The starting design is a 64-residue helical minibinder set against a bacterial DUF1919 domain-containing protein.

Target: MKNKNFTIISNNCWGGRVYQRYGLPYTSPTIGLLLFADEYIKFVSNMKYYLSLDLEFIPKTESRYYEYYTEKDKYYPIGVLGDIEIVFLHYKSEDEAREKWNRRKQRINWNNLIVKFNDQNRATEEHIRAFDSLPYKNKLCFVAHPVEGTESTIQFTEFQNEKFVKNDITSYKRYINIDKYLNEHRD

Starting binder: MSKKFEKELDKAKEEIAKELEKEVGIDYEEILFNPDNFGKYKDKNDKYFDLIDLIYDILKEKFK

The binder sits mainly on its third helix. Its Phe49, Ile52 and Tyr56 cover the target's Gly23 to Tyr26 loop, while its Asp50, Asp53 and Asp57 face a positive patch formed by target Lys100, Arg103, Arg104 and Arg107.

All structures and changes in binding here are predicted, not measured. Each variant makes swaps in the best binder so far, called the reference, and is compared with it.

## Variant 1

What do Pro35Val, Phe49Leu, Asp50Glu and Asp53Glu do together? Pro35 grazes target Thr170 and Lys173, Phe49 rests on target Gln20, Gly23 and Tyr26, and both aspartates form salt bridges with the positive patch.

Result: The variant ranks far lower, with no reliable pose. Losing the ring or lengthening the acids may spoil the fit.

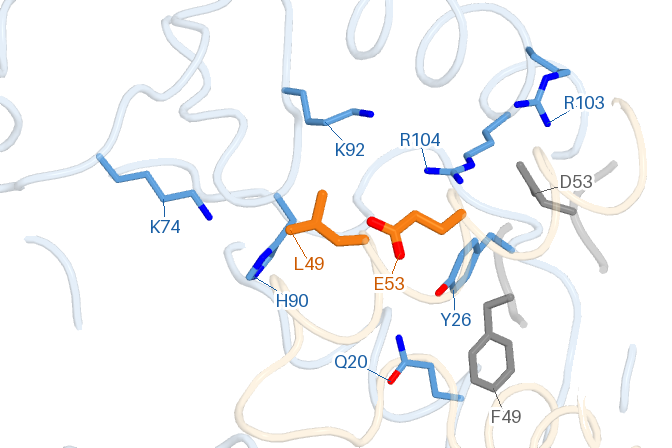
Asp53Glu and Phe49Leu on the reference pose (old side chains gray, new orange), with target residues including Gln20, Tyr26, Arg103 and Arg104 in blue. The close-ups each come from a single predicted structure, whose polar contacts are dashed; only those that persist from model to model count as bonds in the text.

## Variant 2

How do Asn45Asp, Asp46Glu, Asp50Tyr and Asp57Glu fare? Asn45 brushes target Gln20, Asp46 has no lasting contact, Asp50 pairs with target Lys100, and Asp57 with target Arg103 and Arg107.

Result: The design comes out far behind and cannot be placed confidently. Tyrosine cannot keep Asp50's salt bridge, which is one possible cause.

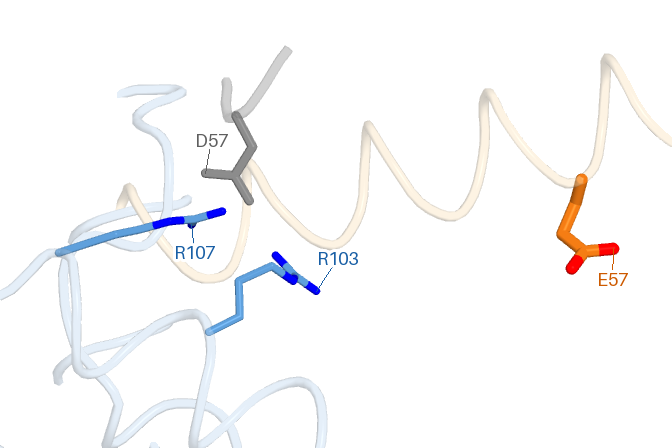
Asp57Glu on the reference pose, beside target Arg103 and Arg107.

## Variant 3

Phe38 lies against target Arg17 and Gln20. What happens with Phe38Leu alone?

Result: It ranks far lower, and the pose becomes uncertain. In this setting, the flat ring probably supplies packing that the smaller, branched leucine cannot.

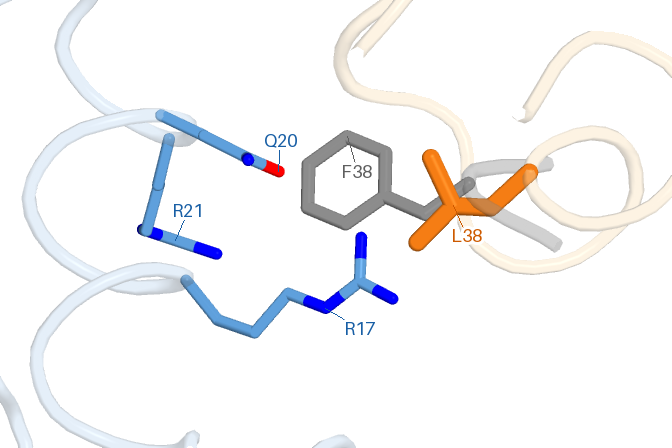
Phe38Leu on the reference pose, near target Arg17, Gln20 and Arg21.

## Variant 4

What about Ile26Asp, Asn37Asp, Phe38Ala and Tyr48Phe? Only Phe38 has steady partners, target Arg17 and Gln20.

Result: The prediction puts this far behind, without a dependable pose. Removing the Phe38 ring is a likely contributor, given variant 3.

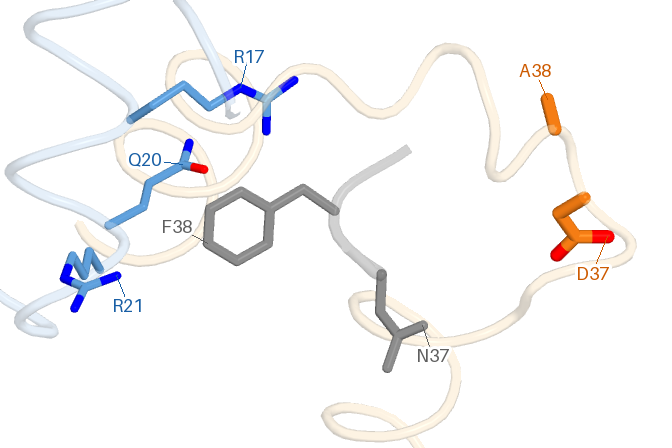
Phe38Ala and Asn37Asp on the reference pose, near target Arg17, Gln20 and Arg21.

## Variant 5

Where do Phe33Arg, Pro35Tyr, Phe38Leu and Ile52Leu lead? Phe33 touches target Gly23, Pro35 skims target Thr170 and Lys173, Phe38 meets target Arg17 and Gln20, and Ile52 sits on target Pro25.

Result: The variant ranks higher and becomes the reference. Leu52 reaches target Leu24 as well as Pro25, and binder Tyr48 settles against target Gly23. Tyr35 only grazes target Arg17, while Arg33 and Leu38 lack steady contacts. Better packing on the target loop may offset losing Phe38, though no single swap can be credited.

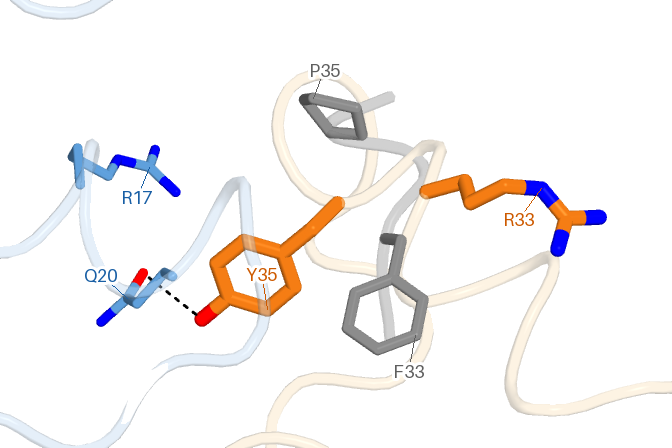
Pro35Tyr and Phe33Arg near target Arg17 and Gln20, with the old binder overlaid on the new pose.

## Variant 6

Asn37 has no lasting contact with the target. What does Asn37Leu change?

Result: It comes out ahead and is carried forward. Leu37 has no steady partner either, but binder Tyr35 now rests on target Arg17 and binder Leu38 on target Gln20. Binder Arg33 also approaches the like-charged target Arg21. Leucine suits helices better than asparagine, so it may help position its neighbors.

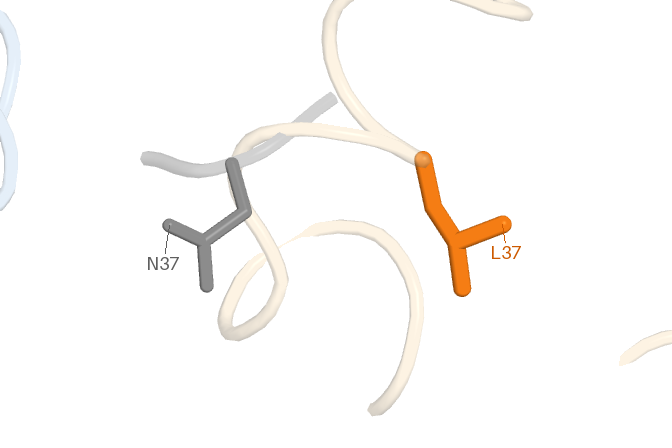
Asn37Leu, with the old binder overlaid on the new pose and no target residue near enough to draw.

## Variant 7

What follows from Tyr48Asn, Leu54Gln and Tyr56Met? Tyr48 lies against target Gly23 and hydrogen-bonds to its backbone, Leu54 brushes target Arg103, and Tyr56 covers target Pro25, Thr27 and Arg107.

Result: The design ranks far lower, and no trustworthy pose emerges. Giving up the aromatic rings probably thins the packing around the target loop.

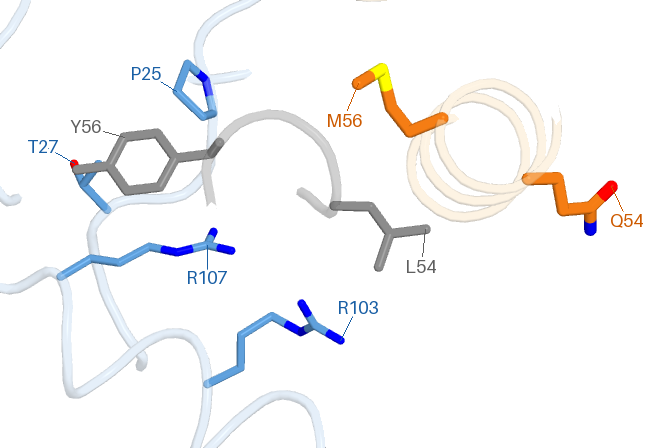
Tyr56Met and Leu54Gln on the reference pose, near target Pro25, Thr27, Arg103 and Arg107.

## Variant 8

How do Arg33Trp, Tyr35Trp, Tyr48Asn and Phe49Tyr compare? Arg33 makes a backbone hydrogen bond with target Arg17, and Tyr35 touches target Arg17, Ile169 and Thr170. Tyr48 and Phe49 both meet target Gly23.

Result: They come out far behind, with the placement unresolved. Larger rings may crowd the interface. Tyr48Asn, shared with variant 7, is also suspect but is not tested alone.

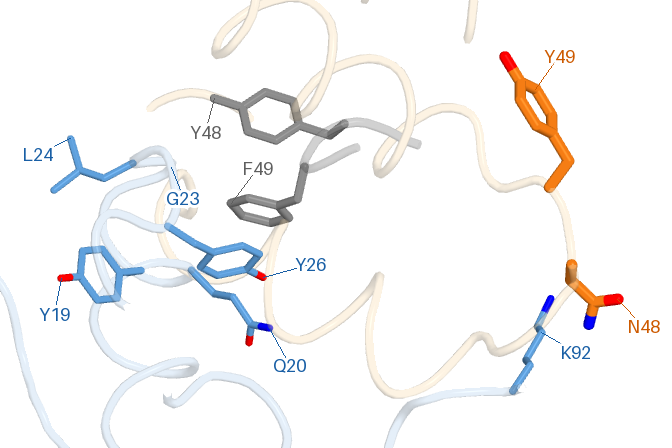
Phe49Tyr and Tyr48Asn on the reference pose, near target Gln20, Gly23 and Tyr26.

## Variant 9

Phe49 lies across target Gln20, Gly23 and Tyr26, and Leu52 across target Leu24 and Pro25. What do Phe49Ile and Leu52Ile do?

Result: The pair ranks far lower and yields no reliable pose. Isoleucine branches close to the backbone and may reproduce neither phenylalanine's flat face nor leucine's reach.

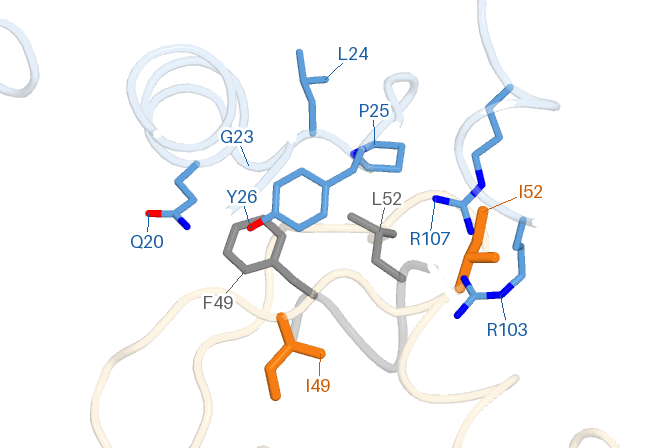
Phe49Ile and Leu52Ile beside target Gln20, Gly23, Leu24, Pro25 and Tyr26.

## Variant 10

What comes of Leu20Phe, Lys44Leu and Tyr56Trp? Only Tyr56 has steady contacts, with target Pro25, Thr27 and Arg107.

Result: This variant comes out ahead and takes over as the reference. Trp56 keeps the same partners, and binder Met1 gains contact with target Asn5. The broader ring may cover its site more fully, although the other swaps could contribute.

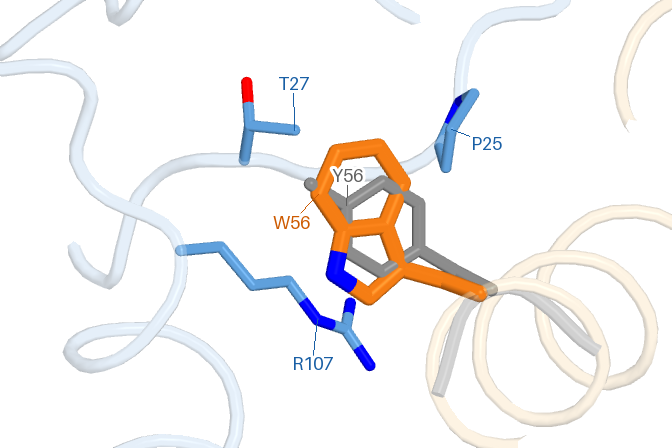
Tyr56Trp beside target Pro25, Thr27 and Arg107.

## Variant 11

Neither Glu21 nor Asp43 touches the target steadily. What is the effect of Glu21Ser with Asp43Glu?

Result: The design ranks far lower. Binder Leu32 and Arg33 lose their backbone hydrogen bonds with target Arg17. Binder Tyr35 picks up target Tyr22 and Gly23, and binder Asp36 pairs with target Lys173. This suggests a shifted fit, but the contacts do not reveal its cause.

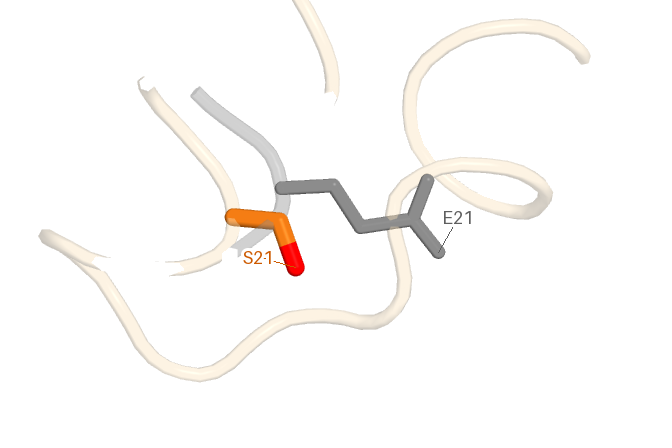
Glu21Ser, with no target residue close enough to show.

## Variant 12

How does Glu21Ser fare with Ile26Glu? Neither old residue has a lasting target contact.

Result: The pair ranks higher, and both swaps are kept. Neither new residue engages the target steadily. Binder Lys13 trades its hydrogen bond to target Gly23 for packing there, and binder Leu38 leaves target Gln20. These contacts do not explain the gain, but Glu21Ser's outcome evidently depends on the accompanying swap.

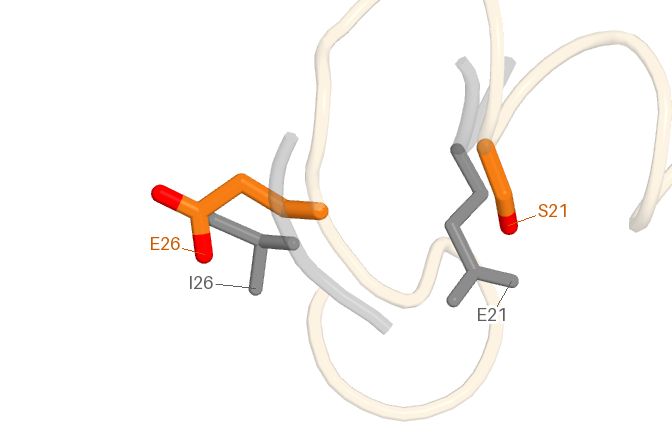
Glu21Ser and Ile26Glu, with no target residue within drawing range.

## Variant 13

What happens with Met1Gln, Leu32Asp, Leu52Met and Trp56Glu? Met1 touches target Asn5, Leu32 makes a backbone hydrogen bond with target Arg17, and Leu52 and Trp56 both cover target Pro25.

Result: The variant falls far behind in the prediction, with no convincing pose. Lost hydrophobic packing plausibly outweighs any attraction between the new acids and the target's arginines.

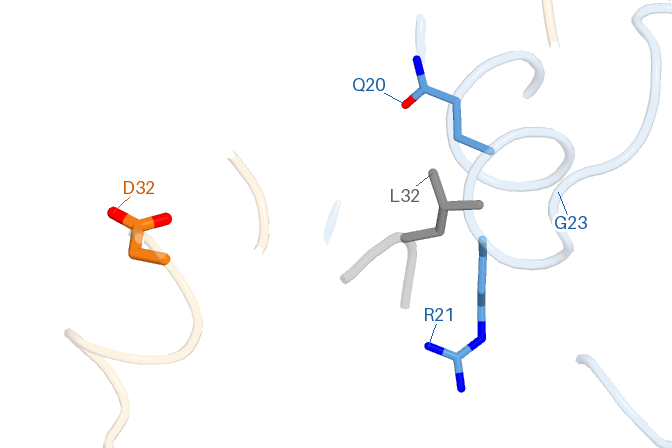
Leu32Asp on the reference pose, near target Gln20, Arg21 and Gly23.

## Variant 14

Arg33 makes a backbone hydrogen bond with target Arg17, leans on target Tyr22 and sits near the positive target Arg21. What does Arg33Ser do?

Result: It ranks lower. Ser33 keeps the backbone bond but loses target Tyr22, while binder Asp57 gains packing against target Arg103. Arginine's long side chain seems to contribute more through packing than it costs in repulsion.

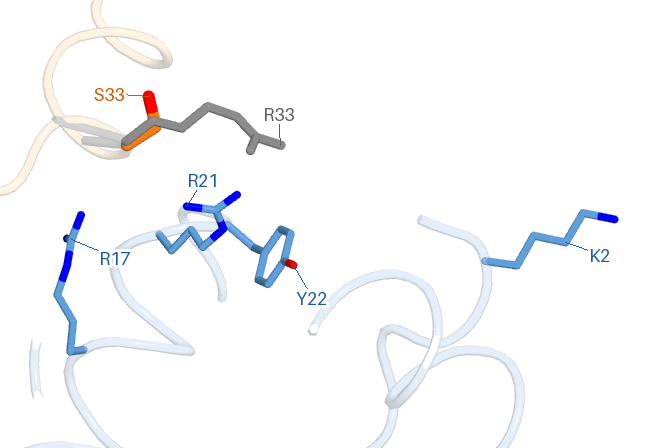
Arg33Ser near target Arg17, Arg21 and Tyr22.

## Variant 15

What about Leu32Gln, Tyr48Leu and Asp53Val? Leu32 has its backbone bond with target Arg17, Tyr48 hydrogen-bonds to target Gly23, and Asp53 forms salt bridges with target Arg104 and Arg107.

Result: The set comes out far behind, and its pose is uncertain. Leucine lacks tyrosine's hydroxyl and valine has no charge, so lost polar contacts are a likely cause.

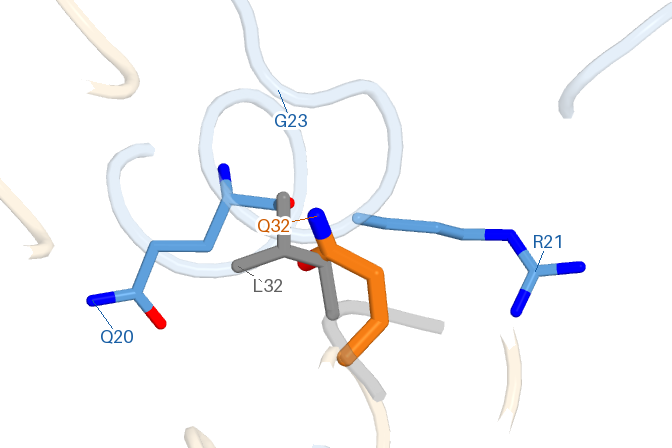
Leu32Gln on the reference pose, near target Gln20, Arg21 and Gly23.

## Variant 16

How do Glu26Asp, Tyr35Ser, Leu38Ala and Trp56Tyr fare? Glu26 has no steady partner, Tyr35 meets target Arg17, Ile169 and Thr170, Leu38 touches target Arg17, and Trp56 covers target Pro25, Thr27 and Arg107.

Result: The variant ranks far lower. Tyr56 keeps those partners, but Ser35 only skims target Arg17 and Lys173, and Ala38 loses steady contact. The backbone bonds of binder Leu32 and Arg33 with target Arg17 also disappear. Smaller side chains probably leave that region poorly supported.

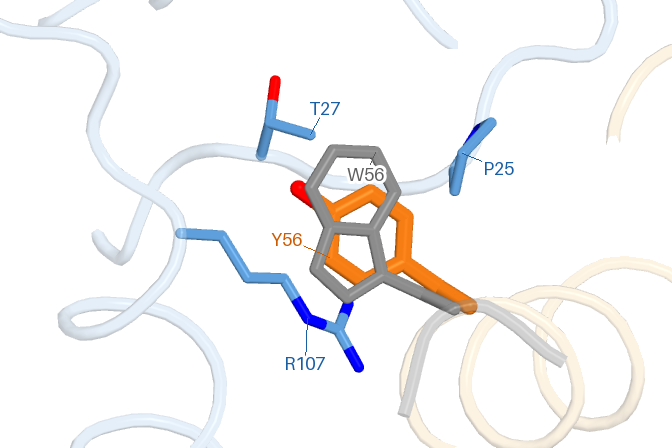
Trp56Tyr beside target Pro25, Thr27 and Arg107.

## What the predictions favor

The best design is variant 12, which also carries the swaps of variants 5, 6 and 10. It ranks far higher than the start, and its interface is predicted with confidence.

Final binder: MSKKFEKELDKAKEEIAKEFSKEVGEDYEEILRNYDLLGKYKDLNDKYFDLLDLIWDILKEKFK

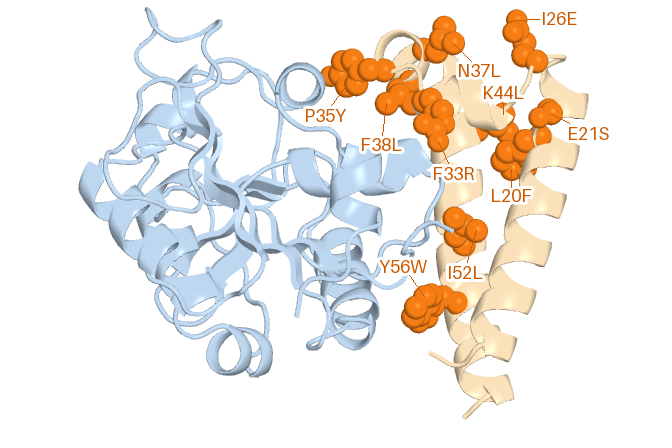
The final complex, with the target pale blue, the binder pale orange and side chains that differ from the start as orange spheres.

The predictions favor aromatic and hydrophobic cover over the target's Gly23 to Thr27 loop, supplied by binder Tyr48, Phe49, Leu52 and Trp56. Beside it, they favor aspartates at binder positions 50, 53 and 57, facing target Lys100, Arg103, Arg104 and Arg107. Around target Arg17, the preferred arrangement combines backbone bonds at binder positions 32 and 33 with packing from Tyr35 and Leu38, while the long binder Arg33 reaches target Tyr22.

The predictions argue against shrinking the rings over the loop, lengthening or neutralizing those aspartates, and placing small side chains at binder positions 33, 35 or 38. Most of these preferences come from grouped swaps, so they are firmer for each patch than for any one residue.